The target is Cytochrome b5 heme-binding domain-containing protein, from Eutheria.

Target sequence: MLHMGRAVELILDQEEDQPIYMAVKGVVFDVTSGKEFYGRGAPYNALTGKDSTRGVAKMSLDPADLTHDTTGLTAEELESLDDVFTKVYKAKYPIVGYTARRILNEDGSPNLDFKPEDQPHFDIKDEF

Starting nanobody, numbered sequentially rather than by an antibody scheme: QWQLVESGGGLVQAGGSLRLSCTASGFTISRLGLGWYRQTAGNEREWVAFINGDGSTTYADSVEGRFTISRDNAKNTVYLQMNSLKPEDTAVYYCAAHRYLGGVDEEDSYWGQGTPVTVSS

Structure prediction before any mutation:
């Protein structure tokens, strides 16, 4: 549980060969194996170091969409988000943690509805 | 069967312009993210420009202000207008159509076979 609150900004974008992290739906992924697209000077780099749920849902790299906020997204965009989350991120990148917003309520108390994501293809241990 | 075919490459003098086209068949591009990439011999492929499904655009620093990506969904085509060309722009240019933002492999994307561009000094 405590491991789950590790901040996405742990990854320094200034140095080559550092792990590259990003969050989608409050889940932090290690996208280092995709550095051709997520690395410095690459097309998806803007998504890294933060929770980019909205941008992924909207197929958008607009700075205003590089946020966790899904307010106003259409049903189609939310379905697209779930597709990408499952077929790209959970399928291809190991989970390294969760954002505080995912594991805590607004008042800072534990989110009792929190459930870790399942990745049977990776040998990754969620902290429980 | 799907296909992405680039055209418009060639030899041009420094300071000149070229317009690359990339036309899809066998699928529609209307909701896909579209990108242009380039590669020189012995080097990794370099991203050049990206246009998402909502029409917003992003460019590599080395081409911003000189290159413009655009899309014509009715013609199922993406374009790269290349102005003020420099010898360092010499490369094989590839287009890609991405089914998902964040997708990186062949299952997530359609790739063309490339069109060569040579910029002479």
């Amino acid at each position: 549980m405590l491991h789950m609150g590790r901040a996405v900004e742990l990854i320094l974008d200034q140095e080559e060969d550092q792990p590259i992290y990003m969050a989608v739906k409050g889940v932090v992924f290690d996208v280092t194996s995709g550095k051709e697209f997520y690395g410095r000077g690459a097309p998806y780099n803007a998504l890294t170091g933060k929770d980019s749920t909205r941008g992924v849902a909207k197929m958008s790299l607009d700075p205003a969409d590089l946020t966790h906020d899904t307010t106003g997204l259409t049903a189609e965009e939310l379905e697209s988000l779930d597709d990408v989350f499952t077929k790209v991120y959970k399928a291809k990148y190991p989970i390294v943690g969760y954002t505080a917003r995912r594991i805590l309520n607004e008042d800072g108390s534990p989110n009792l509805d929190f459930k870790p994501e399942d990745q049977p293809h990776f040998d990754i241990k969620d902290e429980f | 069967q799907w296909q992405l075919v680039e055209s418009g490459g060639g030899l041009v003098q420094a300071g000149g312009s070229l317009r690359l086209s990339c036309t899809a068949s066998g699928f529609t591009i209307s909701r896909l993210g579209l990108g242009w990439y380039r590669q020189t011999a012995g080097n990794e492929r370099e991203w050049v420009a990206f246009i998402n499904g909502d029409g917003s655009t992003t460019y590599a620093d080395s081409v911003e202000g000189r290159f413009t990506i655009s899309r014509d969904n009715a013609k199922n085509t993406v374009y790269l207008q290349m102005n003020s060309l420099k010898p360092e722009d010499t490369a094989v240019y590839y287009c890609a159509a991405h089914r998902y933002l964040g997708g990186v492999d062949e299952e997530d994307s359609y790739w063309g076979q490339g069109t060569p561009v040579t910029v002479s000094s």

All structures and binding outcomes here are computed, not measured.

## Design 1: Y100A, G102L

If Y100A and G102L enter the starting binder, our first baseline, predicted binding falls sharply. In the baseline's CDR3, Y100 rests against target V84 and V88, and the G102 backbone hydrogen-bonds to target Y38. The variant cannot be placed reliably, so lost aromatic packing and crowding at 102 are only possible explanations.

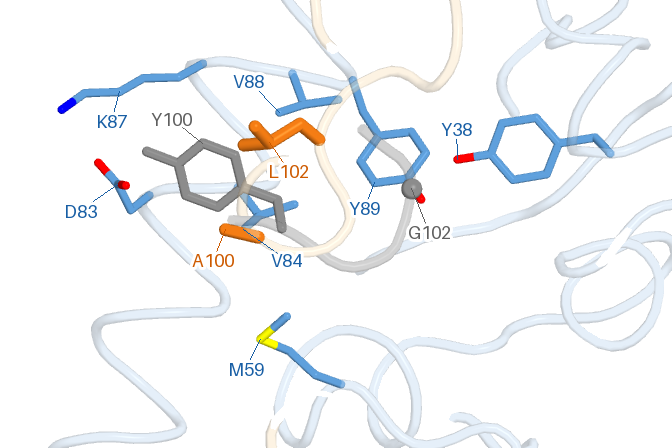
Y100A and G102L near target Y38, V84 and V88, with old side chains gray, new ones orange and target residues blue. In every panel, a dashed line is a polar contact in that particular model; some don't hold up in repeat predictions, and the text doesn't count them.

## Design 2: N52R, S56G

N52R and S56G on the binder: predicted binding is down from the baseline. In CDR2, N52 lies against target M59 and S60 and hydrogen-bonds to the M59 backbone, while binder S56 grazes S60. No dependable pose emerges afterward; arginine may be too long for this spot.

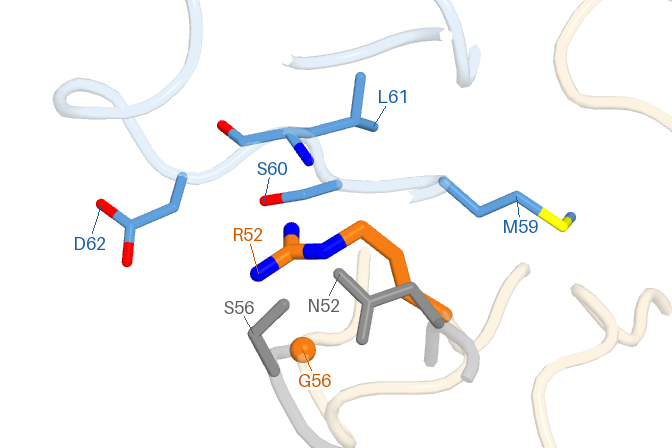
N52R and S56G beside target M59, S60 and L61.

## Design 3: N52Y, D108Q

The N52Y, D108Q variant is predicted to bind worse than the baseline. Its placement is uncertain, but tyrosine adds bulk near target M59, and neutral glutamine cannot keep the salt bridge from CDR3's D108 to target K92. Either could matter.

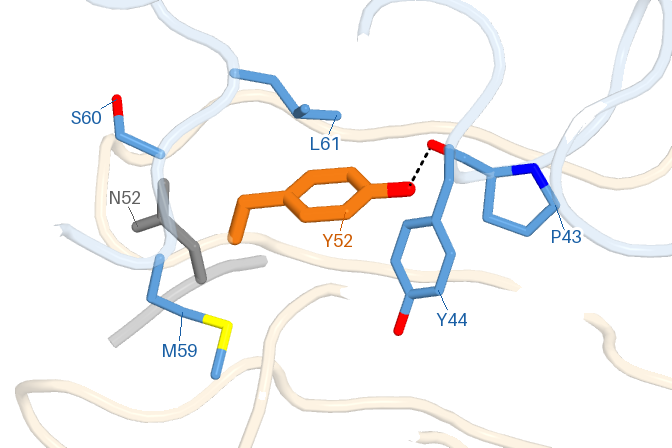
N52Y near target Y44, M59 and L61.

## Design 4: N52A, D54A

Against the target, the N52A, D54A variant is predicted to outperform the baseline. A52 gives up asparagine's hydrogen bond and only brushes the target, but binder G53 and A54 now bond backbone to backbone with target M59. A54 also contacts target S60 and removes a negative charge near target D65.

Small, neutral side chains plausibly let CDR2 settle closer. Both replacements carry forward.

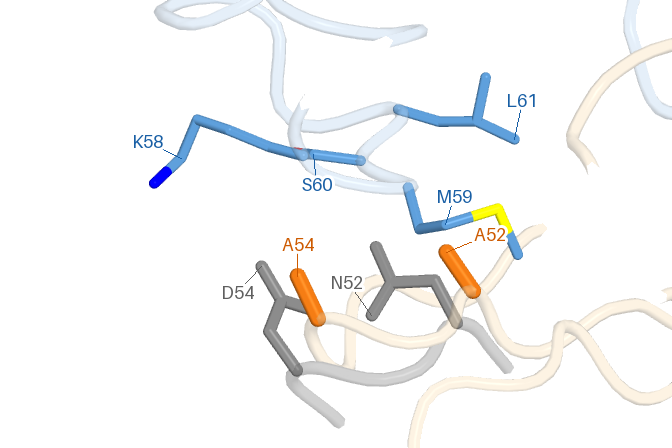
N52A and D54A along target K58 to L61.

## Design 5: L32M, G103S

The computed verdict on L32M with G103S is improved binding. In CDR3, G103 only skims target Y44 and V88, whereas S103 makes a backbone hydrogen bond to Y44. In CDR1, position 32 loses its faint contact with target M59, and R31 its salt bridge to target E76.

Serine may steady the loop, though its effect is not isolated. Both replacements join the baseline.

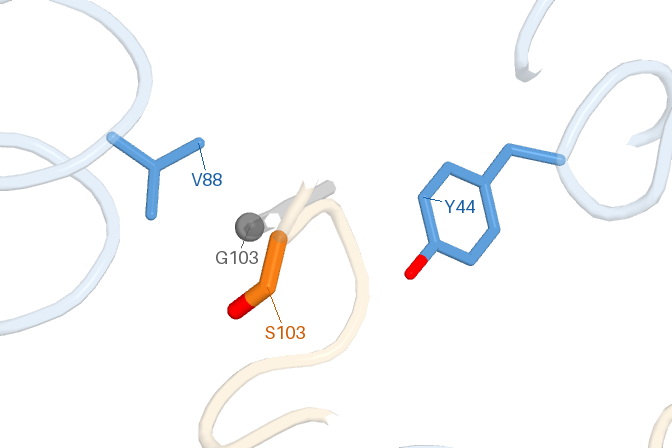
G103S with target Y44 and V88.

## Design 6: T58A, Y100S

If T58A and Y100S are introduced, binding is expected to weaken. The baseline's Y100 ring lies across target D83, V84, K87 and V88, a helical surface that serine hardly reaches. CDR2's position 58 also loses light contact with target P43 and L61. The missing ring seems the likelier cost.

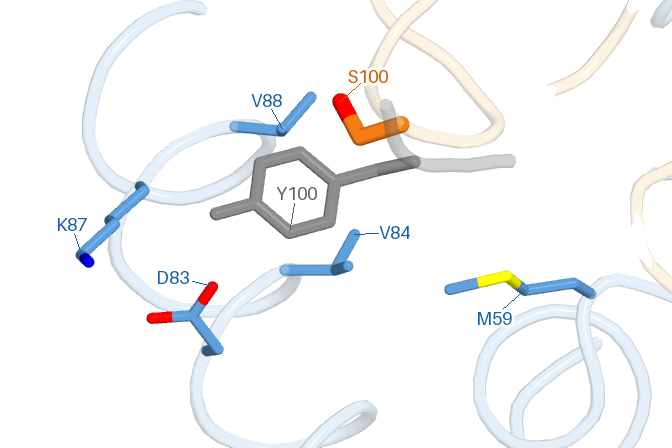
Y100S facing target D83, V84, K87 and V88.

## Design 7: A54L, V104N

A54L and V104N on the binder: predicted binding is far below the baseline. L54 meets target K58, abandoning alanine's backbone bond to M59 and contact with S60. In CDR3, N104 still touches target F37, but a polar amide probably suits that ring less than valine does.

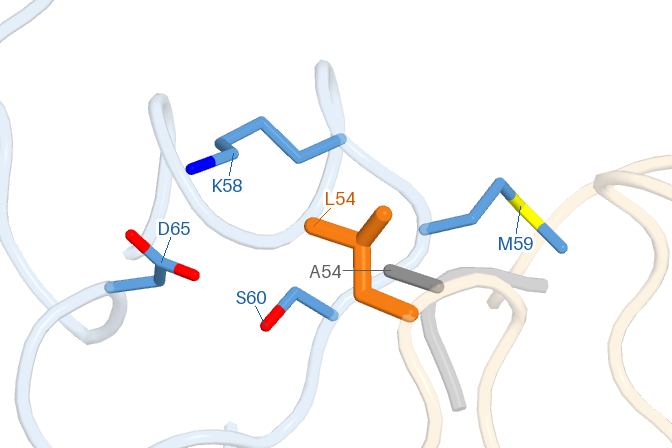
A54L near target K58, M59 and S60.

## Design 8: A54M, G102R

The A54M, G102R variant is expected to bind far worse than the baseline. Both original residues are small and hydrogen-bond through their backbones, to target M59 and Y38 respectively. Long side chains may prevent that close approach, although no trustworthy pose is available to show it.

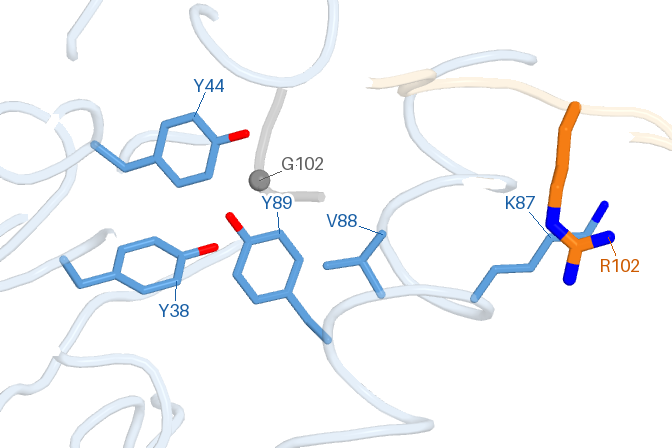
G102R, laid onto the baseline's pose, near target Y38, Y44 and Y89.

## Design 9: L101H, G102M

Against the target, the L101H, G102M variant is predicted to trail the baseline. CDR3's L101 nestles among target Y44, L47, M59, S60 and L61; the more polar histidine keeps only Y44 and M59.

M102 trades glycine's backbone bond for packing against target Y38, Y44, L47, V56, V84 and Y89. Binder S103 loses its bond to Y44, and framework R45 its salt bridge to target E36. The added packing apparently does not repay these losses.

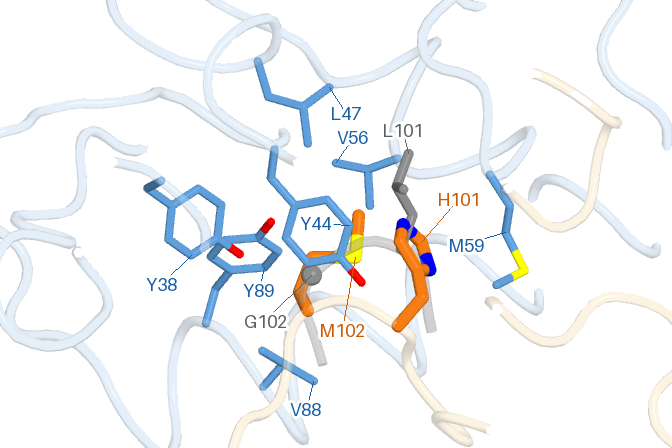
L101H and G102M among target Y38, Y44, L47 and M59.

## Design 10: G102T, V104Y

The computed verdict on G102T with V104Y is reduced binding. T102 still hydrogen-bonds to target Y38 and adds packing, while Y104, like valine, contacts target F37. However, the binder's framework Y37 leaves F37, and R45 loses target E36, suggesting that extra bulk in CDR3 shifts the binder.

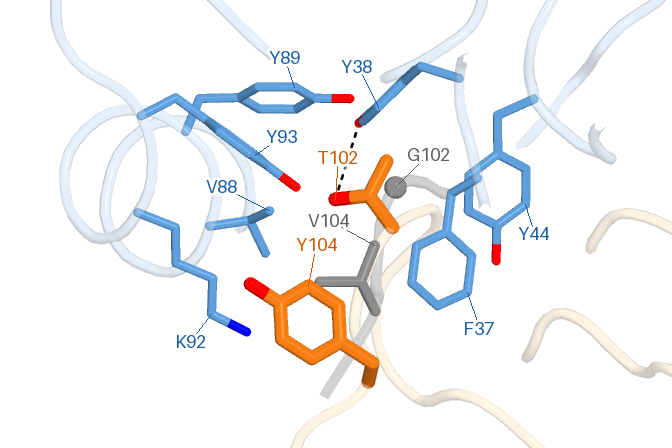
G102T and V104Y near target F37, Y38 and Y89.

## Design 11: S56T, D108Y

If S56T and D108Y are introduced, predicted binding stays about the same. T56 retains contact with target L61, while its hydrogen bond moves from the backbone of L61 to that of D62. Y108 exchanges the salt bridge with target K92 for packing against K87. Gains and losses may cancel, and neither replacement is kept.

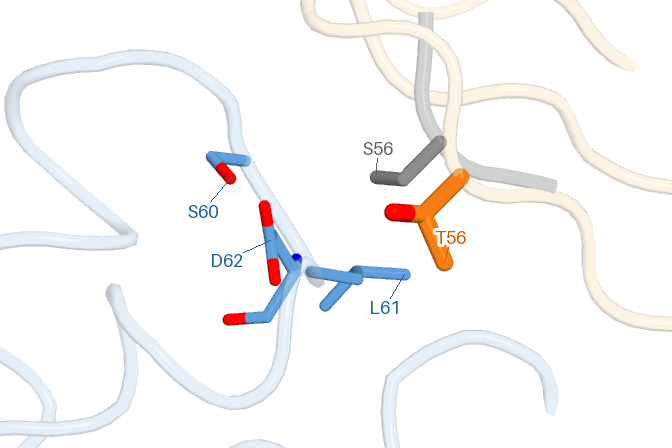
S56T beside target S60, L61 and D62.

## Design 12: G53E, D105E

G53E and D105E on the binder: predicted binding drops steeply. E53 keeps its backbone bond to target M59 and adds packing there, but neighboring A54 loses its hold on M59 and S60. In CDR3, E105 touches target K92 without aspartate's salt bridge. Conserving a charge does not necessarily conserve its geometry.

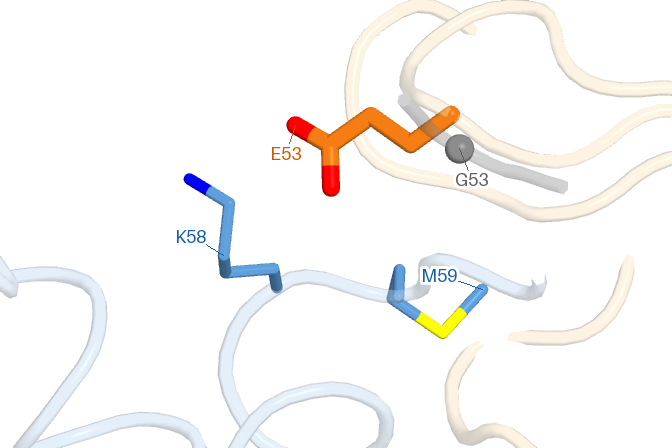
G53E next to target K58 and M59.

## Design 13: A54D, D108Y

The A54D, D108Y variant is predicted to bind less well than the baseline. D54 hydrogen-bonds to target S60, but loses the M59 backbone bond and sits near acidic D62 and D65. Y108 again swaps target K92 for K87. Since D108Y also appears in the neutral design 11, repulsion at 54 is a reasonable suspect.

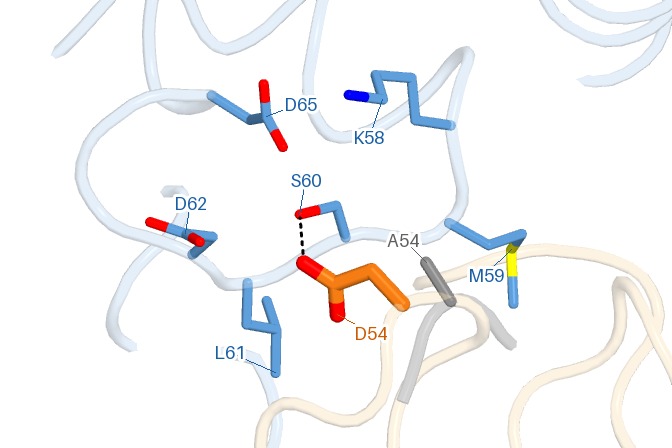
A54D near target S60, D62 and D65.

## Design 14: S56W, S103M

Against the target, the S56W, S103M variant is predicted to fare much worse than the baseline. W56 spreads over target L61, D62 and P63 without serine's bond to the L61 backbone. M103 contacts target V88 instead of bonding to Y44, and binder D108 loses its bridge to target K92. Bulk again seems a poor substitute for polar contacts.

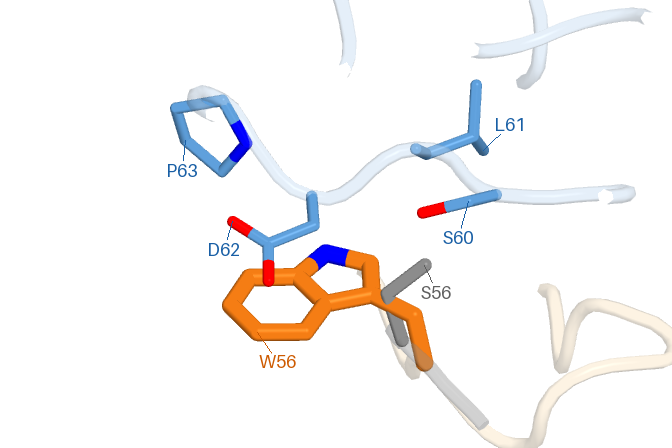
W56 from the S56W replacement against target L61, D62 and P63.

## Design 15: S56T, T58V

The computed verdict on S56T with T58V is improved binding. T56 again shifts its hydrogen bond to the target's D62 backbone, and binder A52 gains packing with target L61. V58, like threonine, only grazes target P43 and L61.

Valine may better suit those nonpolar neighbors, but the contacts do not clearly explain the gain. Both replacements enter the baseline.

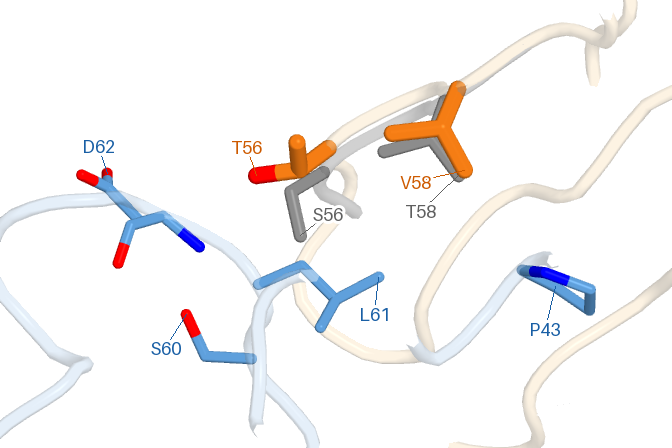
S56T and T58V near target P43, L61 and D62.

## Design 16: F50H, R99Y

If F50H and R99Y are introduced, predicted binding suffers greatly. CDR2's F50 spans target P43, Y44 and L61; histidine loses L61, and binder S103 loses its Y44 bond. CDR3's position 99 hardly meets target M59 with either side chain, so a polar ring on a hydrophobic patch looks the likelier cause.

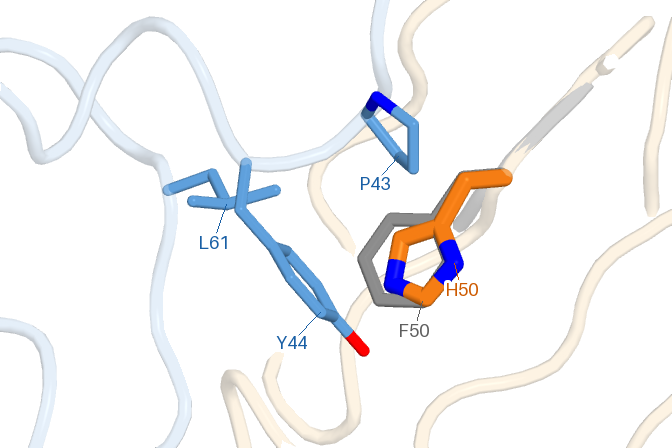
F50H against target P43, Y44 and L61.

## Design 17: F50V, G53F

F50V and G53F on the binder: predicted binding is down from the baseline. The shorter V50 keeps only target P43, and F53 leans on target M59 in place of glycine's backbone bond. Framework contacts with target E36 and F37 also disappear, and new CDR3 hydrogen bonds apparently cannot compensate.

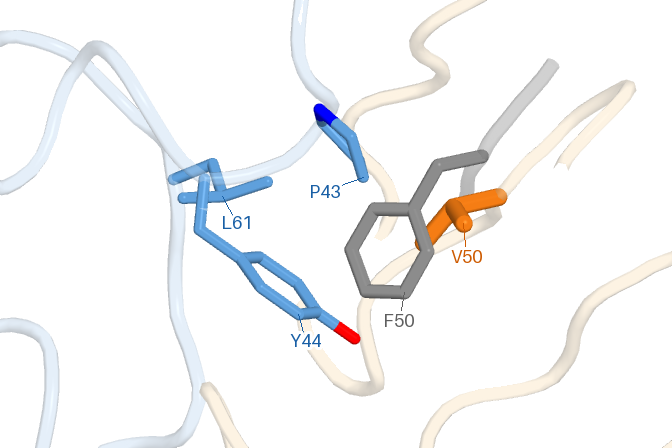
F50V with target P43, Y44 and L61.

## The best design and what the target favors

Design 15 is best overall, carrying L32M, N52A, D54A, S56T, T58V and G103S. It is predicted to bind far better than the starting nanobody.

Final sequence: QWQLVESGGGLVQAGGSLRLSCTASGFTISRMGLGWYRQTAGNEREWVAFIAGAGTTVYADSVEGRFTISRDNAKNTVYLQMNSLKPEDTAVYYCAAHRYLGSVDEEDSYWGQGTPVTVSS

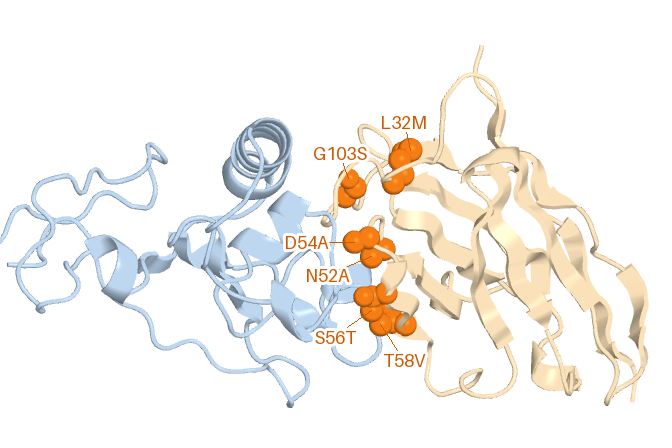
The final complex, with the target pale blue, the binder pale orange and side chains that differ from the start as orange spheres.

The predictions favor a compact CDR2 along the target's M59 to D62 loop: alanine at binder positions 52 and 54 and glycine at 53, allowing backbone pairing, with threonine at 56 alongside valine at 58. In CDR3, they favor glycine at 102 and serine at 103, whose backbones bond to target Y38 and Y44.

Hydrophobic packing comes from binder F50 on target P43, Y44 and L61, Y100 on the V84 and V88 helix, L101 between Y44 and the M59 loop, and V104 on F37. Binder aspartates 105 and 108 pair with target K92, while framework Y37, R45 and W47 add support.

The predictions disfavor bulk at binder positions 52 to 54, 56, 102 and 103, negative charge at 54, and smaller or more polar residues at 50, 100 and 101. Because the replacements come in pairs, each preference for a single position remains an inference.